# A minibinder against an archaeal DUF2283 domain-containing protein

The target was a DUF2283 domain-containing protein from Archaea.

Target sequence: MARQIKKIDYDAGNDIFFISDGEKVKASLDIGDFILDVSHKNLICGIEIMDASENLGVSKEVLGSIQNMKMSITYKTNHVYVLLVIAFKKEGKEVNIPIPLTIDLGHKEPKKEVLVYN

Starting binder sequence: NNPLIRAKYTPSITPVILPSGEPGYRVQADFVVRRNKDADEEASDDDIQDVIEFGELLFERLMAGAREEFGDRAVFFFTVEVEN

All structures and outcomes here were computed, with each comparison resting on a predicted interface score and none confirmed by experiment.

## The binder's helix opposite target Tyr75 and Leu105

Gly55Thr, in the binder's first helix, was far inferior by the score to the starting design, which served as the reference. The glycine had no stable contact with the target, yet with threonine the complex could not be modelled with confidence. Lost contacts did not explain this, although a β-branched side chain may have been hard to accommodate in the helix or against the binder's own core.

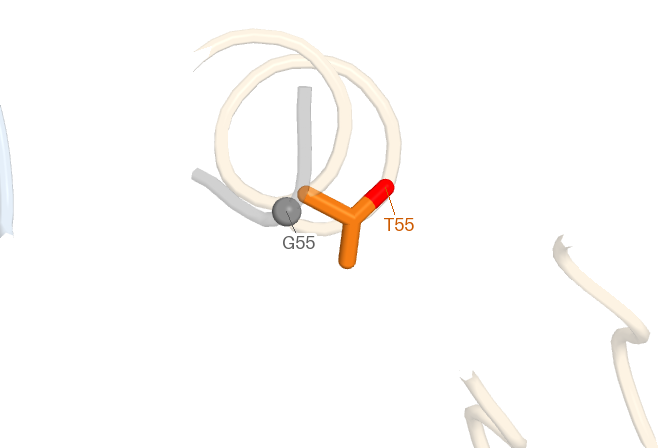
Gly55Thr laid onto the reference pose, with the old side chain in gray and the new in orange; target residues, blue in the close-ups, are too distant to be drawn here. Throughout, dashed lines are the polar contacts of just the one model drawn; a bond that most other predictions lack is treated as absent in the text.

Arg61Phe, farther along the helix, was inferior by the score and was dropped. The arginine had rested against target Asn78, His79 and Asp104, forming a salt bridge with the aspartate. In a shifted pose, the phenylalanine met target Tyr75, Asn78 and Leu105. Binder Glu53 lost its salt bridge to target Lys108, and binder Asp50 and Phe54 lost a hydrogen bond and a packing contact, respectively, with target Asn42. The ring's new contacts apparently did not repay these losses.

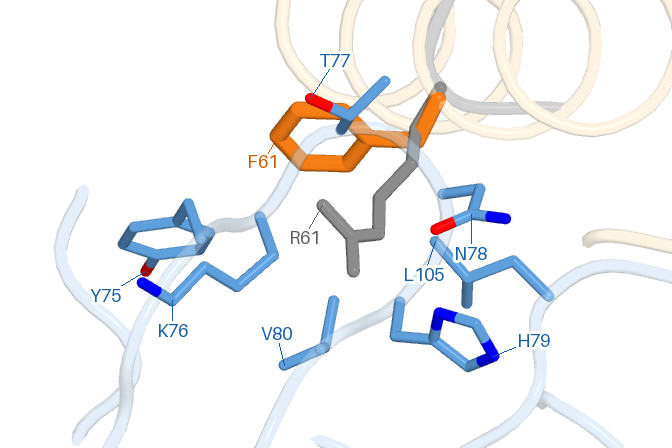
Arg61Phe with the old binder laid onto the new pose, beside target Tyr75, Asn78, His79 and Leu105.

Arg61Leu proved far superior by the score and became the reference. The pose again shifted, and the leucine traded the arginine's salt bridge for nonpolar contact with target Tyr75 and Leu105 and a main-chain hydrogen bond with target Asn78. On the binder's first strand, Ala7 reached target Leu29, while Tyr9 settled against target Leu105 and hydrogen-bonded to its backbone. Some interactions with target Val25, Asn42 and Lys108 were given up. Leucine probably fitted this hydrophobic patch in a way that let both helix and strand engage it.

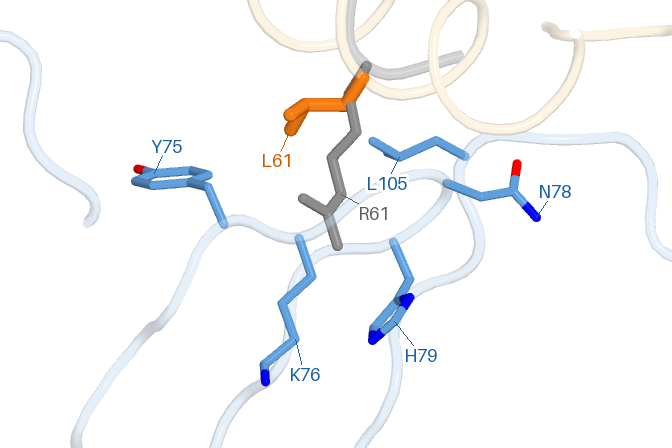
Arg61Leu with the old binder laid onto the new pose, beside target Tyr75, Asn78 and Leu105.

Leu61Met was far inferior by the score to the new reference. Methionine kept the same target partners, Tyr75 and Leu105, and the main-chain bond with target Asn78. Elsewhere, binder Asp50 lost a backbone hydrogen bond with target Asn42, and binder Phe54 parted from target Tyr75. These changes hardly explained so large a drop, but a longer, more flexible chain may have filled the site less snugly than branched leucine.

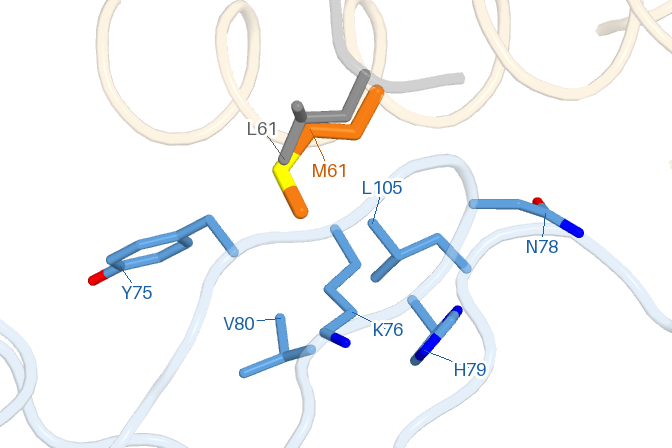
Leu61Met among target Tyr75, Asn78, Val80 and Leu105.

By the score, Leu61Asn was also far inferior, so leucine stayed. In an altered pose, the asparagine touched target Asn78 and hydrogen-bonded to the backbone of target Thr77 and Asn78, but no longer lay against target Tyr75 or Leu105. Binder Tyr9 and Pro11 lost their hold on that target leucine as well. Since asparagine is branched much like leucine, the result suggested that the site needed nonpolar character as well as shape.

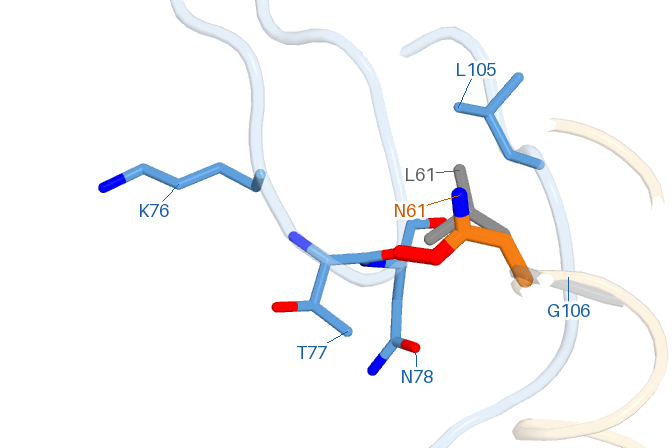
Leu61Asn with the old binder laid onto the new pose, near target Thr77, Asn78 and Leu105.

## The periphery and the region around target Lys26

Phe77Val, in the binder's third strand, was level with the reference by the score and was not kept. Neither side chain made a persistent contact with the target, consistent with a position that contributed little to the interface.

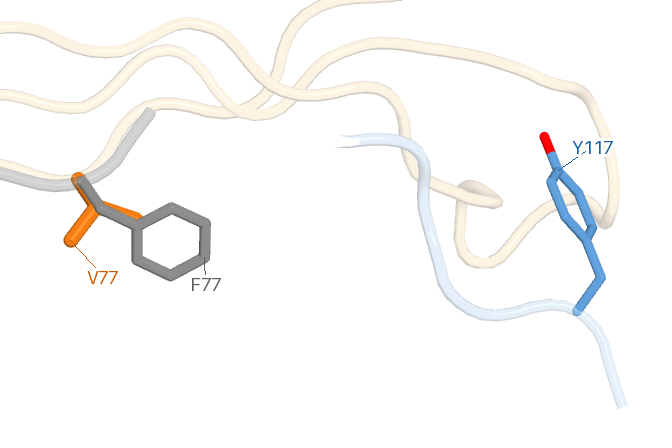
Phe77Val with target Tyr117.

The loop replacement Glu41Pro left the score essentially unchanged and was not adopted. The glutamate had formed a salt bridge with target Lys24, whereas proline found no regular partner. Ion pairs on loops often compete with water, which may be why this one was dispensable.

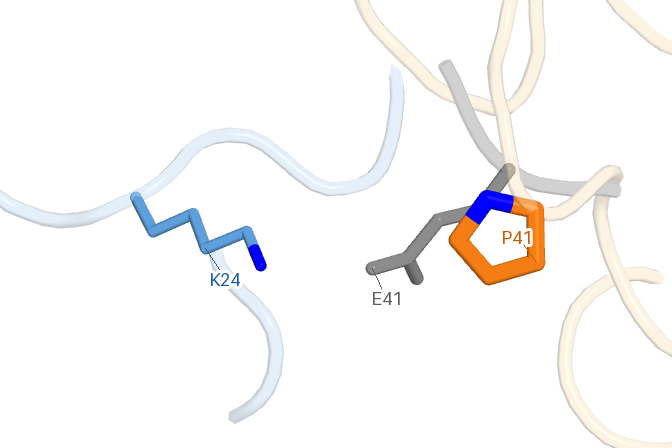
Glu41Pro with target Lys24.

Val51Ile, in the helix, was equivalent by the score, and valine remained. The valine touched target Ala27, and the isoleucine extended this contact to target Lys26 and Val38, while binder Asp50 rearranged its interaction with target Asn42. There seemed to be room for an extra methylene group, but no predicted benefit from it.

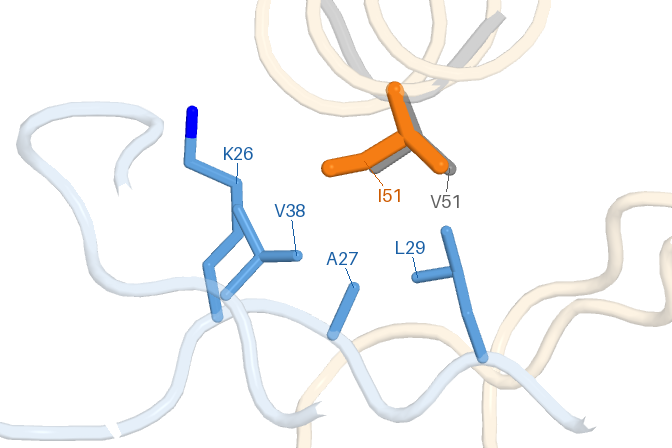
Val51Ile beside target Lys26, Ala27, Leu29 and Val38.

## Along the binder's first strand

Pro11Thr was inferior by the score and was set aside. The proline had lain against target Leu105 and Gly106, but threonine reached only the glycine, and binder Leu62 also lost contact with target Leu105. The rigid, nonpolar ring likely helped enclose that target leucine between strand and helix.

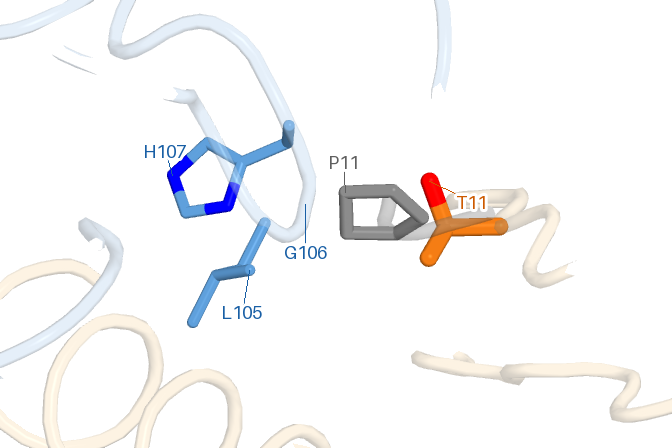
Pro11Thr next to target Leu105, Gly106 and His107.

Lys8Tyr scored on a par with the reference, which stayed in place. Both side chains leaned on target Asp30, although binder Val51 lost its contact with target Ala27 in the variant. A positive charge opposite this aspartate thus appeared unnecessary.

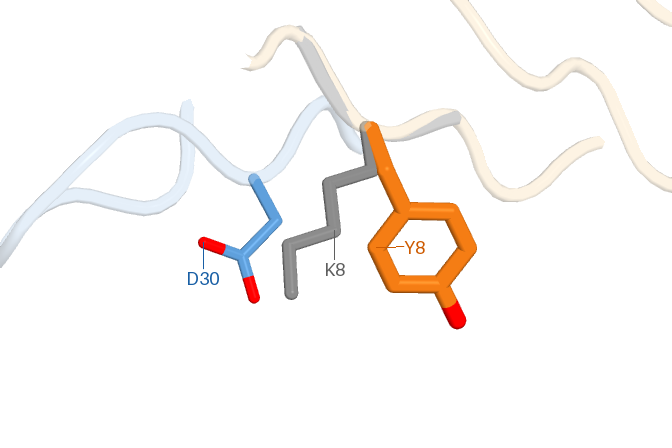
Lys8Tyr with target Asp30.

Thr14Phe made no appreciable difference to the score and was not carried forward. The threonine only grazed target Lys111, Glu113 and Leu115, while the phenylalanine made fuller contact with the last of these. Added hydrophobic surface near the target's C-terminus evidently earned little at this position.

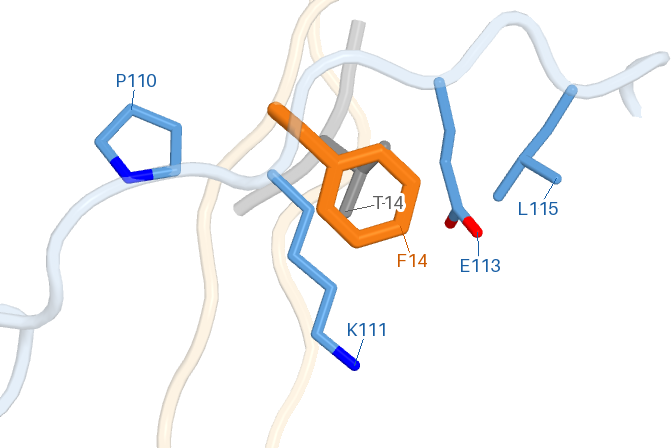
Thr14Phe near target Pro110, Lys111, Glu113 and Leu115.

## The helix beside target Leu105 and Gly106

Leu62Arg was superior by the score and joined Arg61Leu in the reference. The arginine preserved the leucine's contacts with target Leu105 and Gly106, and added hydrogen bonds to target Asn78 and the backbone of target Gly106. Its aliphatic stem could plausibly stand in for leucine while its guanidinium group reached nearby polar atoms. This seemed to outweigh the withdrawal of binder Phe54 and Leu57 from target Tyr75.

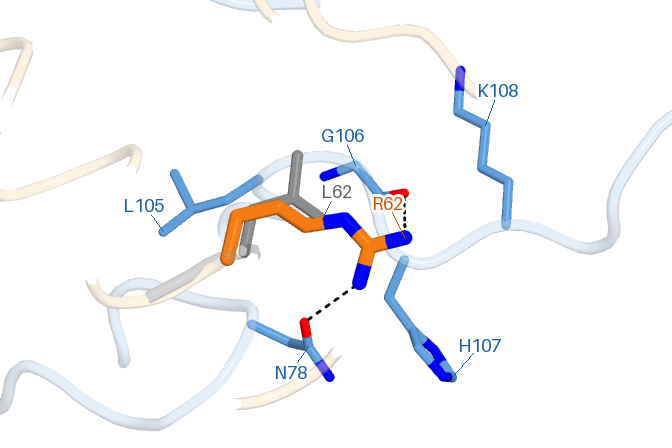
Leu62Arg among target Asn78, Leu105, Gly106 and His107.

Against this reference, Leu58Ala was far inferior by the score and was discarded. The leucine had spanned target Leu29 and Leu105, linking a strand and a loop of the target. Alanine, in a displaced pose, touched target Asp104 and Leu105 but fell short of Leu29. Binder Ala7 also left target Leu29, and binder Tyr9 lost both its packing and its hydrogen bond with target Leu105. A salt bridge from binder Lys8 to target Asp30 was among the gains, but they did not compensate. The leucine's bulk probably supported the surrounding arrangement.

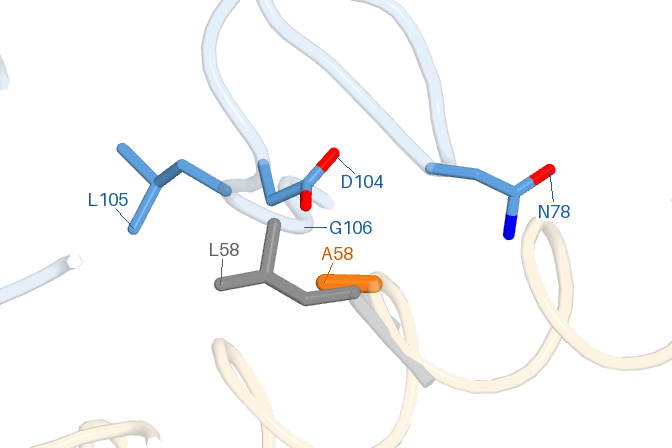
Leu58Ala with the old binder laid onto the new pose, near target Asn78, Asp104, Leu105 and Gly106.

## Side chains facing target Ala27

Val51Tyr came out far inferior by the score, and valine was retained. Where the valine had sat against target Ala27, the tyrosine variant yielded no reliable model of the complex. Given that isoleucine had been tolerated, the likeliest reading was a space that accepted a slightly larger aliphatic group but not a bulky phenol ring.

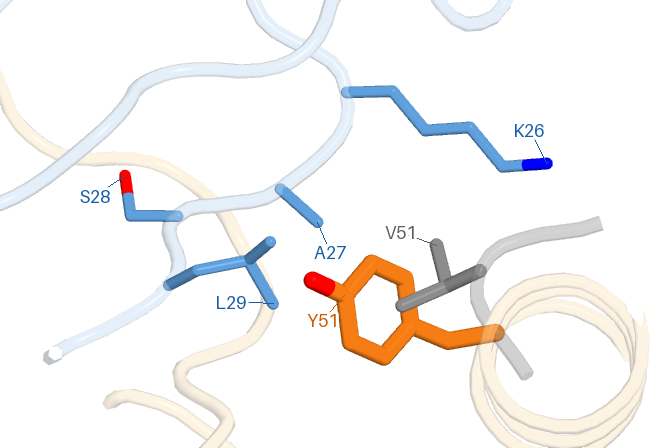
Val51Tyr with target Lys26, Ala27, Ser28 and Leu29.

Ile5Lys, in the first strand, was likewise far inferior by the score and left the reference unchanged. The isoleucine had formed main-chain hydrogen bonds with target Lys26 and Ser28, as in a shared β-sheet, while its side chain covered target Ala27. With lysine, the binder could not be placed with any certainty. Lysine can make the same backbone bonds, so the trouble presumably came from putting a charge in a nonpolar site or from losing a residue that favors strands.

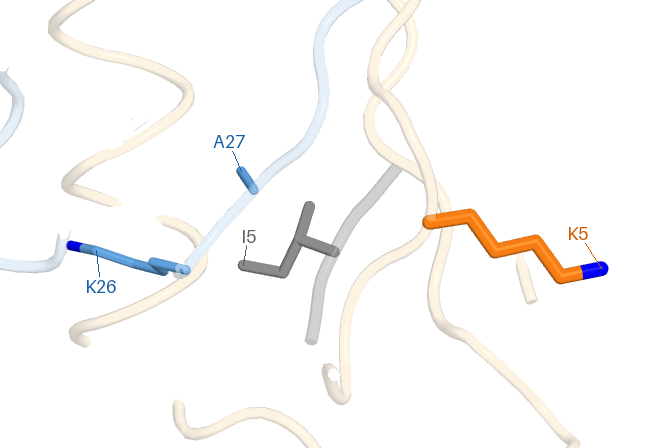
Ile5Lys laid onto the reference pose, beside target Lys26 and Ala27.

## The rim of the interface

Pro15Tyr was comparable to the reference by the score and was not taken up. The proline had touched target Pro110 and Leu115, with a main-chain bond to target Val116. The tyrosine instead lay against target Lys111 and bonded to the backbone of target Lys112, while binder Leu57 and Leu61 gained contacts with target Tyr75 and Lys76, respectively. The target's C-terminal segment seemed to allow alternative arrangements of similar worth.

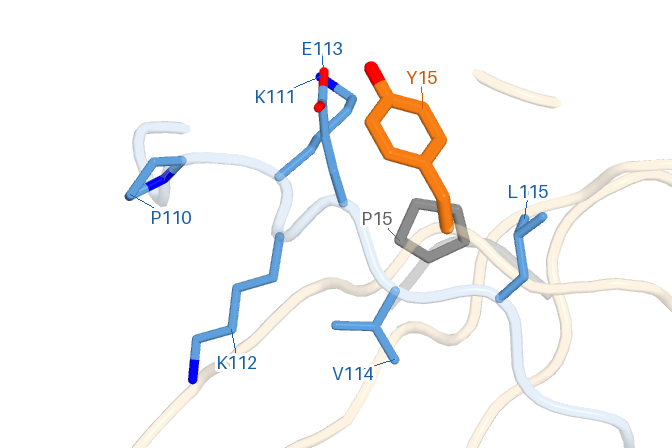
Pro15Tyr alongside target Pro110, Lys111, Lys112 and Leu115.

The helix replacement Glu68Ser was inferior by the score, so glutamate stayed. It had only brushed target Thr77, and serine made no lasting contact, so the local contacts did not account for the decline. The effect may have been indirect, since binder Leu58 lost contact with target Leu29 and binder Asp50 exchanged its backbone hydrogen bond with target Asn42 for simple packing.

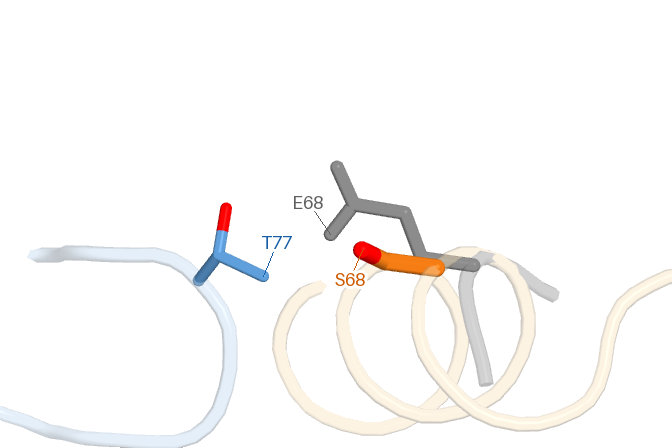
Glu68Ser with target Thr77.

With Asp50Ser the score was about the same, and the reference stood. The aspartate's salt bridge with target Lys26 became a hydrogen bond from serine, and the backbone hydrogen bond with target Asn42 persisted. A neutral polar group apparently served as well as a charged one.

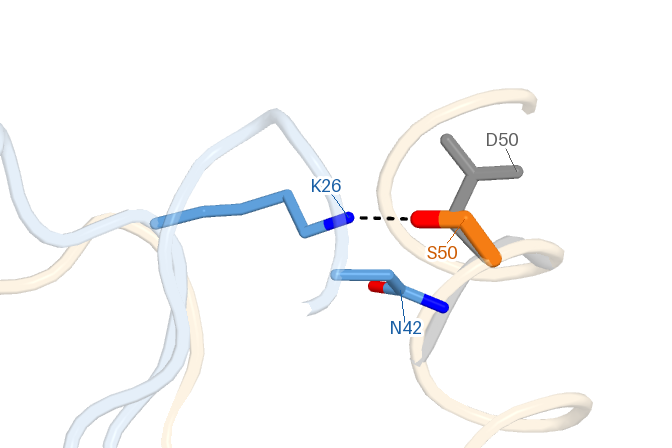
Asp50Ser with target Lys26 and Asn42.

## The interface as a whole

The best design was Arg61Leu/Leu62Arg, which was far superior to the start by the score and had a confidently predicted interface.

Final binder sequence: NNPLIRAKYTPSITPVILPSGEPGYRVQADFVVRRNKDADEEASDDDIQDVIEFGELLFELRMAGAREEFGDRAVFFFTVEVEN

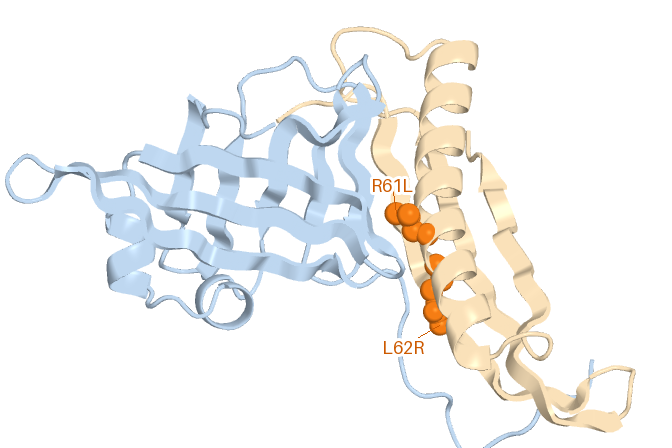
The whole final complex, with the target in pale blue, the binder in pale orange and the side chains of Arg61Leu/Leu62Arg as orange spheres.

The predictions favored a binder that paired a strand with the target and enclosed the adjoining hydrophobic surface. Binder Leu4, Ile5, Ala7 and Tyr9 supplied main-chain hydrogen bonds along target Lys26, Ser28 and Asp30. Facing target Ala27, the preferred side chains were nonpolar and modest in size: isoleucine at binder position 5, and valine or isoleucine at 51. Binder Phe54, which was never varied, covered target Leu29, Val38 and Ile44.

Around target Leu105, the predictions favored binder Tyr9 and Pro11 on the strand, although only the proline was tested, together with a leucine at 58 long enough to reach target Leu29. Binder position 61 called specifically for leucine among the residues tried, and position 62 for an arginine that combined packing with hydrogen bonds to target Asn78 and Gly106.

The changes to avoid in the binder, by these predictions, were a positive charge at 5, a large ring at 51, a short side chain at 58, and threonine in place of Pro11. Binder Gly55 and Glu68 were also best left alone, despite having little or no direct contact. The replacements at binder positions 8, 14, 15, 41, 50 and 77 made little difference, suggesting that peripheral charges and extra aromatic surface mattered less to predicted binding than a close fit around target Ala27, Leu29 and Leu105.